# Shaping a minibinder for a DUF2007 protein

The target is a DUF2007 domain-containing protein from Methanomicrobiales: MTTTSDTVLVIATEYLGPAAITLLERQTKFHMNGLTFRDLEPSHCADLSKWVGIASAMFIEQDQAQELADKIKRVGI

The starting design is a 90-residue minibinder: SEGLSPEERLAQVVRKKKEFDKRLAERLEKHREVIRSLREKDELERFLASLIEEVLEQVAEGHEVIEENPDIFIAYAASKLANRILAERQ

In silico complex, binder last:
């Protein structure tokens, strides 16, 4: 498991609680060519942030989903 | 997924969320007496989960918006709503 995936999971859990890990795993699997979330690297975070921002908007308010997306994007910088 | 840009996908999700929230609010009002009678968090969560599942099925293509396995959404939404209702009873 990568440090990047740990950091992203901690961030996402603050917004999505127990739903975070499953939501993240689905985004990498279905939208990132089958990437295993635990293999996440900094170069993946821009793409992941986009998909999480979209998917999380069903769970939380849109402004919170955008805030989450922005935080994930920053992990990859 | 059906050739939608990320921006079009987001708009779809936001629109479906609004429809879902509206229908859920209507269903909660219709069942307000039952909801008020449920004292325990587990009982309330189970009842709310059943309502949420029904509402999600009524929203056109709602399951496709949350992709596969809607159970995670249903459980999350039921727990969050139950916590809000219990807090308001204070």
């Amino acid at each position: 498991m990568t440090t990047t995936s740990d950091t992203v999971l901690v961030i996402a859990t603050e917004y999505l609680g127990p739903a975070a890990i499953t939501l993240l795993e689905r985004q990498t699997k279905f939208h990132m060519n089958g990437l295993t979330f635990r293999d996440l690297e900094p170069s993946h975070c821009a793409d992941l942030s986009k998909w999480v921002g979209i998917a999380s908007a069903m769970f939380i308010e849109q402004d919170q989903a955008q805030e989450l997306a922005d935080k994930i994007k920053r992990v990859g910088i | 997924s059906e050739g939608l840009s990320p921006e079009e996908r987001l708009a779809q999700v936001v629109r479906k969320k609004k429809e879902f929230d509206k229908r859920l609010a209507e269903r909660l009002e219709k069942h307000r007496e039952v909801i008020r009678s449920l004292r325990e968090k587990d009982e309330l969560e189970r009842f709310l989960a059943s309502l949420i599942e029904e509402v999600l099925e009524q929203v056109a293509e709602g399951h496709e918006v949350i992709e596969e396995n809607p159970d995670i959404f249903i459980a999350y939404a039921a727990s969050k709503l139950a916590n809000r209702i219990l807090a308001e009873r204070q």

The site is mostly helical. Binder helix 1 lies against target Lys50, Ile54, Ala57 and Met58, while helix 3 reaches from target Met58 and Phe59 across to Leu16, Ala19 and Thr22. Polar target residues, including Gln27 and His31, border this largely hydrophobic surface.

Every structure and effect on binding here comes from computation, with no experiment behind it. Each trial makes one or two replacements in the incumbent, the best design so far.

## 1. P6L

Problem: Where is P6L predicted to land relative to the incumbent?

Solution: Far above it, so the replacement stays. In binder helix 1, Pro6 touches only target Lys50, whereas leucine also reaches Trp51 and Ile54. The larger hydrophobic side chain plausibly covers this patch better. Binder Arg9 also gains target Trp51, and binder Ile72 gains target Leu23 and Phe59.

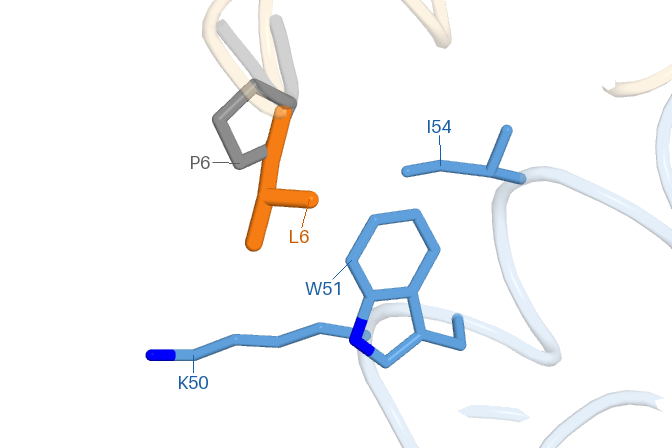
P6L, with the old side chain in gray, the new one in orange, and target Lys50, Trp51 and Ile54 in blue. In every panel, a dashed line is a polar contact in that particular model; only those that persist from model to model count as bonds in the text.

## 2. K17N

Problem: Is K17N likely to hurt the interaction?

Solution: Yes, the predicted loss is large. Binder Lys17, in helix 1, rests against target Met58, and with asparagine no reliable binding pose emerges. Lysine's long hydrocarbon stem may provide packing that a short, polar amide cannot.

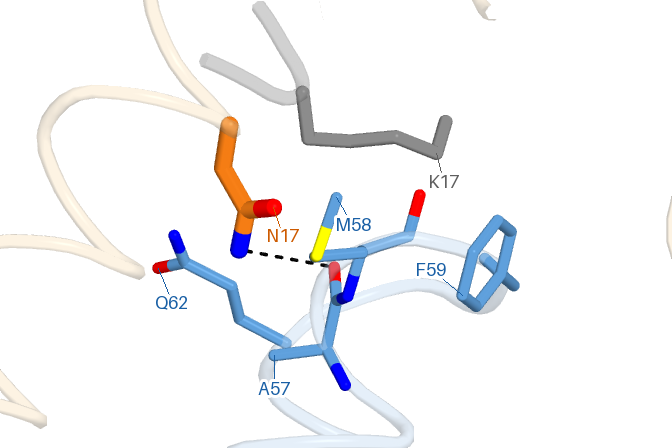
K17N beside target Ala57, Met58, Phe59 and Gln62.

## 3. F73Q

Problem: Should F73Q count as a gain-of-binding variant?

Solution: No, predicted binding falls sharply. Binder Phe73, in helix 3, sits against target Met58 and Phe59, while the glutamine variant cannot be placed with confidence. A polar amide is probably a poor partner for these greasy side chains.

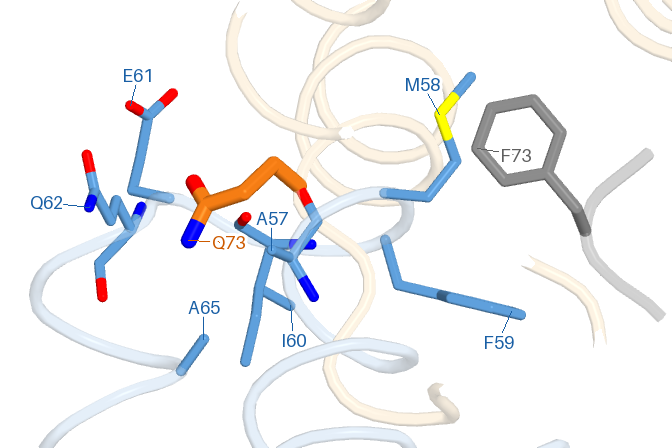
F73Q laid onto the earlier design's pose, near target Met58 and Phe59.

## 4. V13I and E64P

Problem: Where does the variant with V13I and E64P land?

Solution: Far below the incumbent, with an uncertain computed pose. Binder Val13, in helix 1, originally meets target Ala57 and Met58; binder Glu64 has no stable partner on the target. Isoleucine could crowd the interface and proline could disrupt helix 3, but this trial cannot separate them.

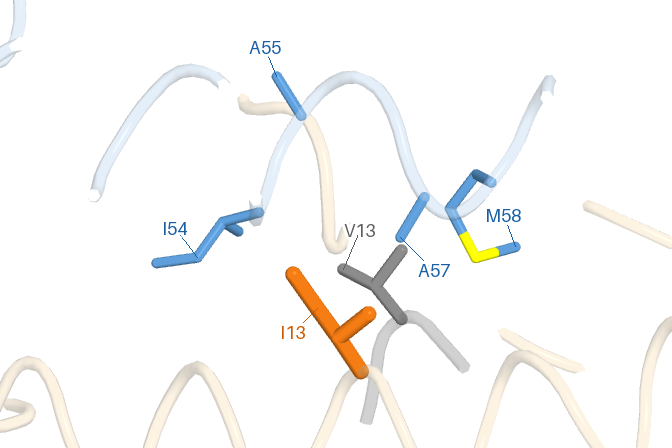
V13I beside target Ile54, Ala55, Ala57 and Met58.

## 5. R9T

Problem: Would R9T be expected to weaken the interaction?

Solution: Yes, considerably. Binder Arg9, in helix 1, spans target Trp51 and Ile54. Threonine keeps only Ile54, and binder Phe20 loses target Met58. The short, branched side chain seems to lack the reach to cover the tryptophan ring.

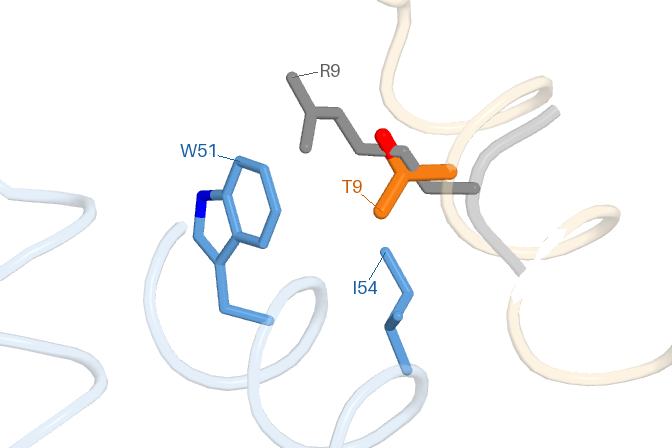
R9T beside target Trp51 and Ile54.

## 6. L56A

Problem: Does L56A qualify as a gain in binding?

Solution: No, it brings a large predicted loss. Binder Leu56, in helix 2, only grazes target Met58, and alanine makes no lasting contact. In helix 3, binder Ile72 and Tyr76 both lose target Phe59, suggesting that the leucine supports the binding face from behind.

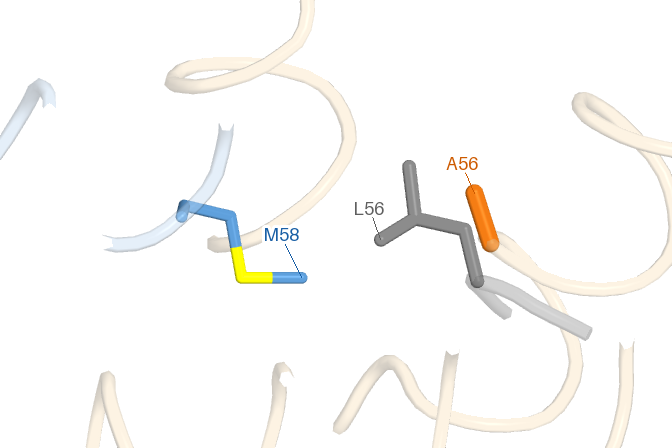
L56A near target Met58.

## 7. D71A

Problem: Where do the predictions put D71A against the incumbent?

Solution: Far below it. Neither side chain at this helix 3 position consistently touches the target, yet the pose moves: binder Ile72 trades target Thr22, Leu23 and Phe59 for Pro18. Direct contacts do not explain the shift.

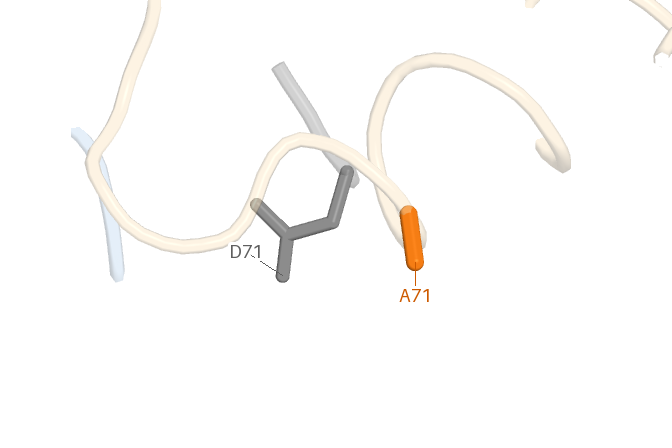
D71A with the old binder laid onto the new pose and no target residue close enough to draw.

## 8. N69F

Problem: Is N69F likely to harm binding?

Solution: Yes, modelled binding is much poorer. Binder Asn69, in helix 3, just brushes target Arg26, whereas phenylalanine settles against Met58 and Phe59. Meanwhile binder Phe73 loses target Met58, and binder Ile72 loses target Leu23 and Phe59. The new ring appears to displace its neighbors.

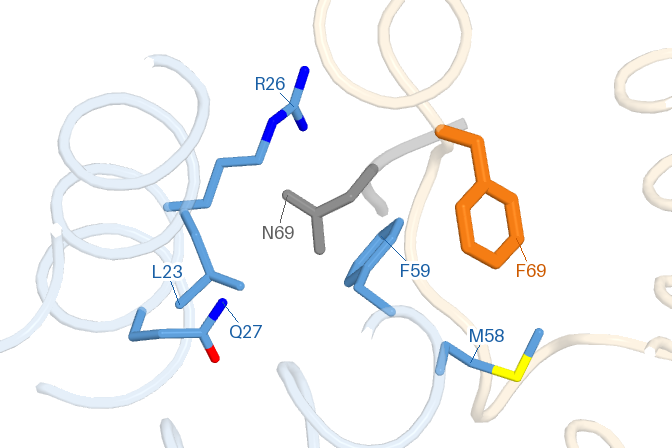
N69F among target Leu23, Arg26, Gln27, Met58 and Phe59.

## 9. L10Y and L56M

Problem: Do L10Y and L56M make a gain-of-binding variant?

Solution: No, predicted binding drops steeply. In binder helix 1, Tyr10 adds target Gly53 and Gln62 to leucine's contact with Ile54. Binder Met56 reaches target Phe59, where leucine only skims Met58, but binder Ile72 loses target Thr22, Leu23 and Phe59. That lost packing may outweigh the additions, though neither replacement can be singled out.

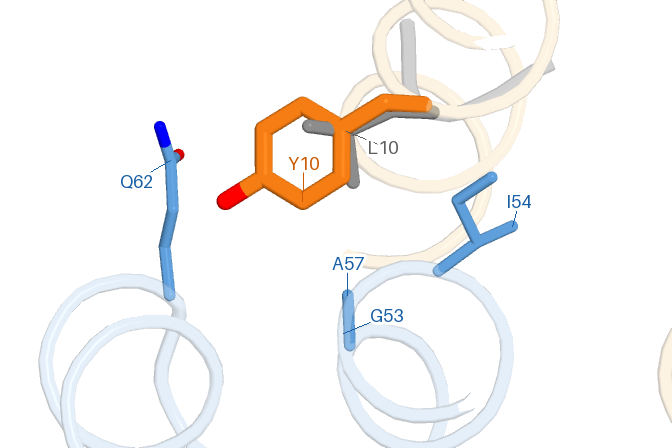
L10Y beside target Gly53, Ile54, Ala57 and Gln62.

## 10. E57R

Problem: Where is E57R expected to land relative to the incumbent?

Solution: Below it. This charge reversal in binder helix 2 has no persistent target contact before or after. Binder Ile72 nevertheless loses target Leu23 and Phe59, and binder Phe73 loses target Met58, so the effect is presumably indirect.

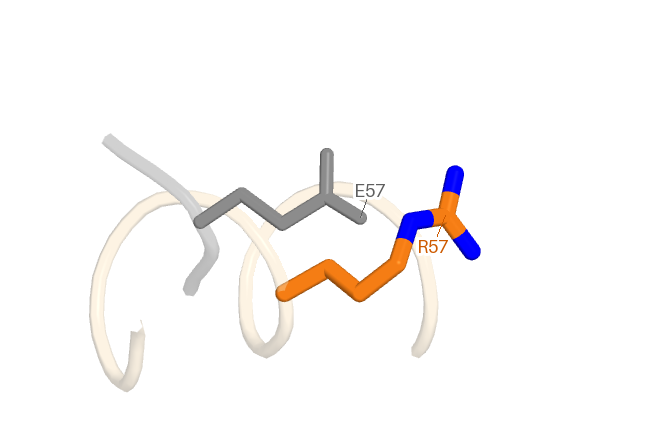
E57R, with no target residue near enough to show.

## 11. L10F

Problem: Should we expect L10F to hurt the interaction?

Solution: No, predicted binding stays about the same, and the incumbent remains. Like binder Leu10, phenylalanine touches target Ile54, and it adds Gly53, Ala57, Gln62 and Gln66. Covering this partly polar edge of the site may be worth little.

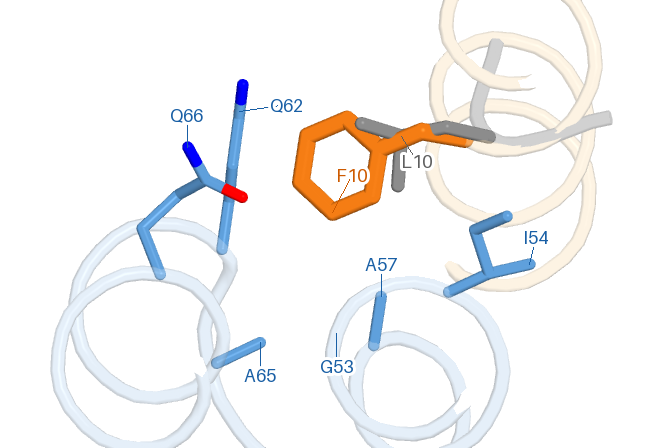
L10F beside target Gly53, Ile54, Ala57, Gln62 and Gln66.

## 12. R9K and V65I

Problem: Should R9K with V65I count as a gain in binding?

Solution: Yes, predicted binding improves, and both replacements carry forward. Binder Lys9 preserves arginine's contacts with target Trp51 and Ile54. In helix 3, binder Val65 has no consistent contact, while isoleucine, one carbon larger, reaches target Ile54 and Ala55. Filling that hydrophobic space could help, but the credit belongs to the pair.

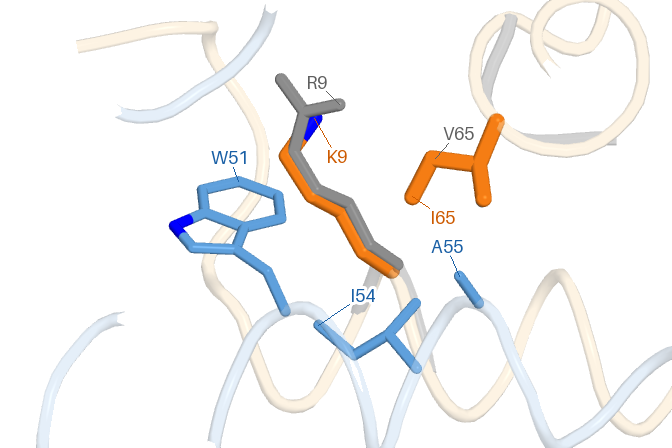
R9K and V65I beside target Trp51, Ile54 and Ala55.

## 13. E26A and F73L

Problem: Where do the predictions place E26A with F73L?

Solution: Far below the incumbent. Binder position 26, in helix 1, has no regular target contact either way. Binder Leu73 keeps target Phe59 but exchanges Met58 for Ala19 and Leu23, while binder Ile72 loses target Leu23 and Phe59. Removing the ring may unsettle helix 3, although E26A could contribute.

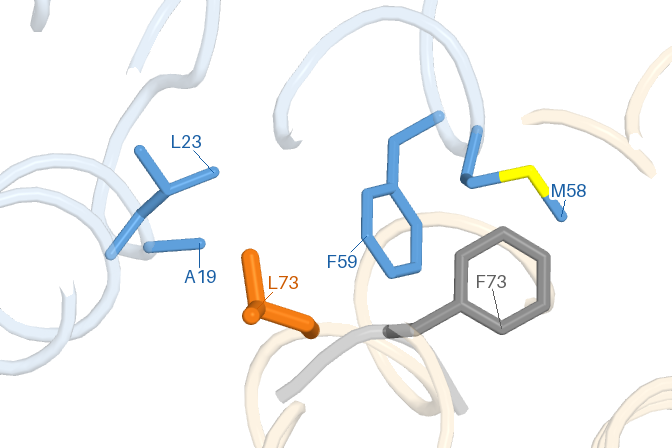
F73L among target Ala19, Leu23, Met58 and Phe59.

## 14. F73L

Problem: Is F73L alone likely to hurt the interaction?

Solution: Yes, it suffices for a large predicted loss. Leucine still touches target Met58 and Phe59, so the list of partners does not explain the result. With glutamine also faring poorly, the position seems to need the size or flat face of phenylalanine.

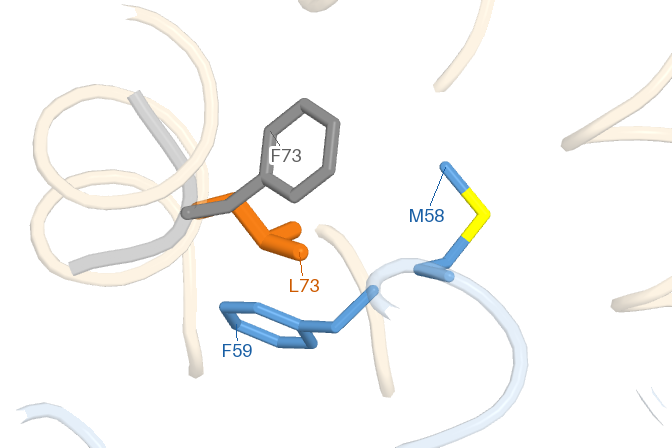
F73L beside target Met58 and Phe59.

## 15. K17N

Problem: Is K17N a gain-of-binding replacement in the current incumbent?

Solution: No, modelled binding is again far worse. Lysine's contact with target Met58 gives way to an unresolved pose. Seeing this in two backgrounds strengthens the case for a long side chain here.

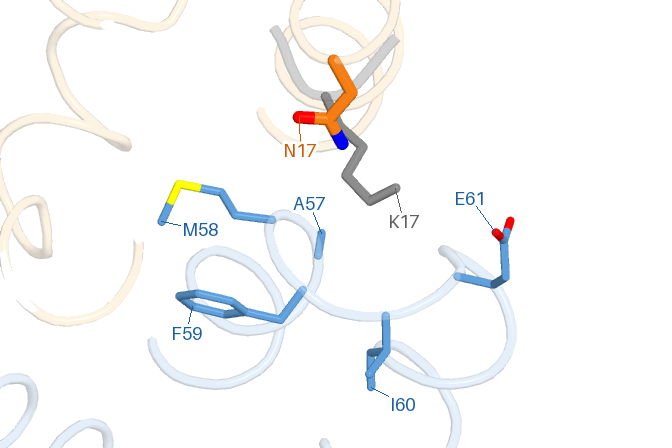
K17N near target Ala57, Met58, Phe59, Ile60 and Glu61.

## 16. V13I

Problem: Where is V13I, on its own, predicted to land?

Solution: Far below the incumbent. Isoleucine keeps valine's contacts with target Ala57 and Met58 and adds Ile54. However, binder Glu68 loses its hydrogen bond and packing with target His31, and binder Asn69 loses target Phe59. Extra bulk on helix 1 may nudge helix 3 out of place.

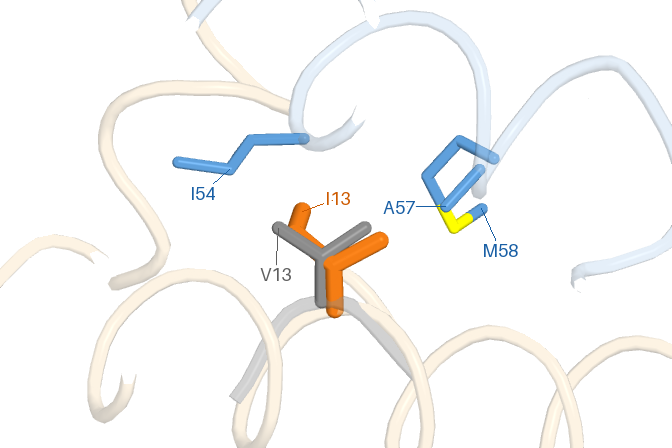
V13I beside target Ile54, Ala57 and Met58.

## 17. L10Y

Problem: Would L10Y alone weaken the interaction?

Solution: No, the prediction is roughly unchanged, so binder Leu10 stays. Tyrosine retains target Ile54, adds Gly53 and Ala57, and hydrogen-bonds to Gln62, perhaps merely replacing a bond to water. This points to L56M, or the combination, as the trouble in trial 9, though the background has since changed.

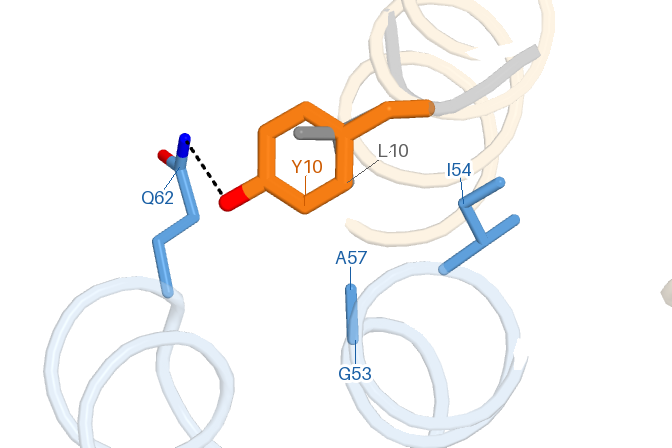
L10Y with target Gly53, Ile54, Ala57 and Gln62.

## 18. N69W

Problem: Should N69W be considered a gain-of-binding variant?

Solution: No, computed binding is much worse. Binder Asn69 now touches target Phe59, and tryptophan adds Met58. But binder Ile65 loses target Ile54, and binder Glu68 loses a backbone hydrogen bond with target Arg26. As with phenylalanine, a large ring here seems to disturb the surrounding fit.

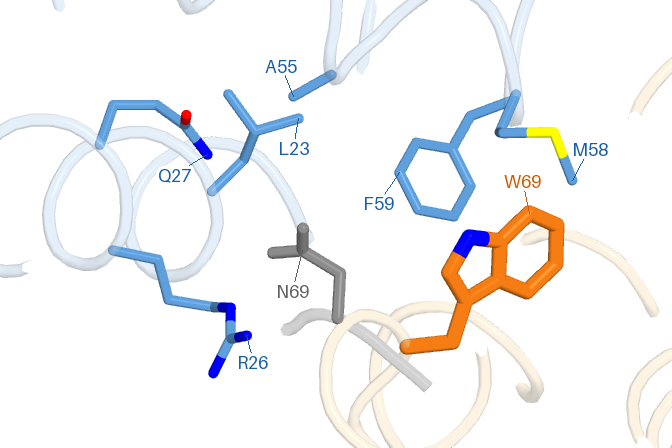
N69W among target Leu23, Arg26, Gln27, Ala55, Met58 and Phe59.

## 19. P70A

Problem: Where is P70A predicted to land relative to the incumbent?

Solution: Above it, and the replacement is kept. Binder Pro70 lightly brushes target Arg26, and alanine has no firm contact. Next door, binder Asn69 gains a hydrogen bond to target Gln27 and packing with Met58, although binder Phe20 loses that methionine. Alanine restores a backbone NH and may let helix 3 settle more favorably.

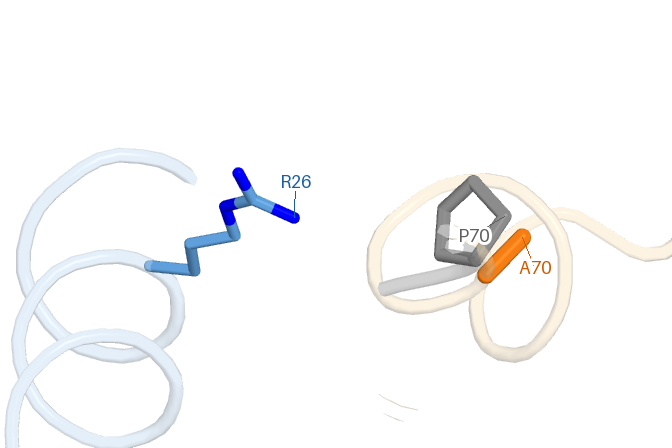
P70A near target Arg26.

## The resulting design

The best design carries P6L, R9K, V65I and P70A. Its modelled interface is confident, and it is predicted to bind far better than the start.

Its sequence is: SEGLSLEEKLAQVVRKKKEFDKRLAERLEKHREVIRSLREKDELERFLASLIEEVLEQVAEGHEIIEENADIFIAYAASKLANRILAERQ

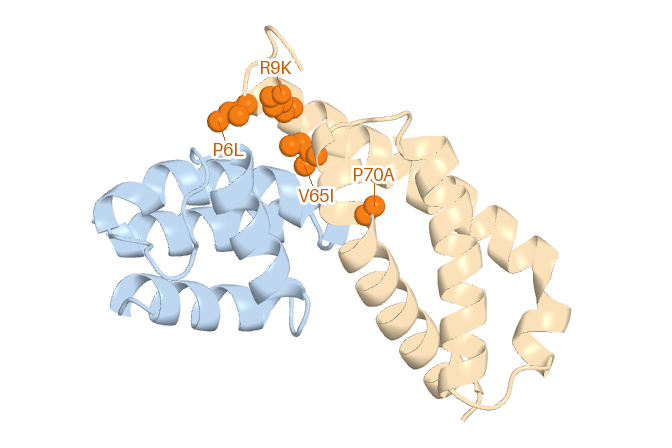
The final complex, with the target in pale blue, the binder in pale orange and the replaced side chains as orange spheres.

## What this target wants

The predictions favor closely fitted hydrophobic packing over target Trp51, Ile54, Met58 and Phe59. On binder helix 1, that means leucine at 6, a compact valine at 13, and long side chains such as lysine at 9 and 17. Position 10 accepts aromatic rings without benefit.

On binder helix 3, they favor phenylalanine at 73, a small polar asparagine at 69, alanine over proline at 70, and Ile65, tested only alongside Lys9. Binder Ile72 and Tyr76 extend the packing toward target Leu23 and Leu16. At the final design's polar edge, binder Glu68 and Asn69 hydrogen-bond to target His31 and Gln27, respectively, and binder Asp71 forms a salt bridge with target Arg26.

The predictions disfavor shortening binder positions 9 and 17, enlarging 13 or 69, and removing the ring at 73. They also urge care with binder Leu56, Glu57 and Asp71, whose replacements disturb packing elsewhere. Extra contacts are no guarantee of progress, especially when binder Ile72 gives up target Leu23 and Phe59 in return.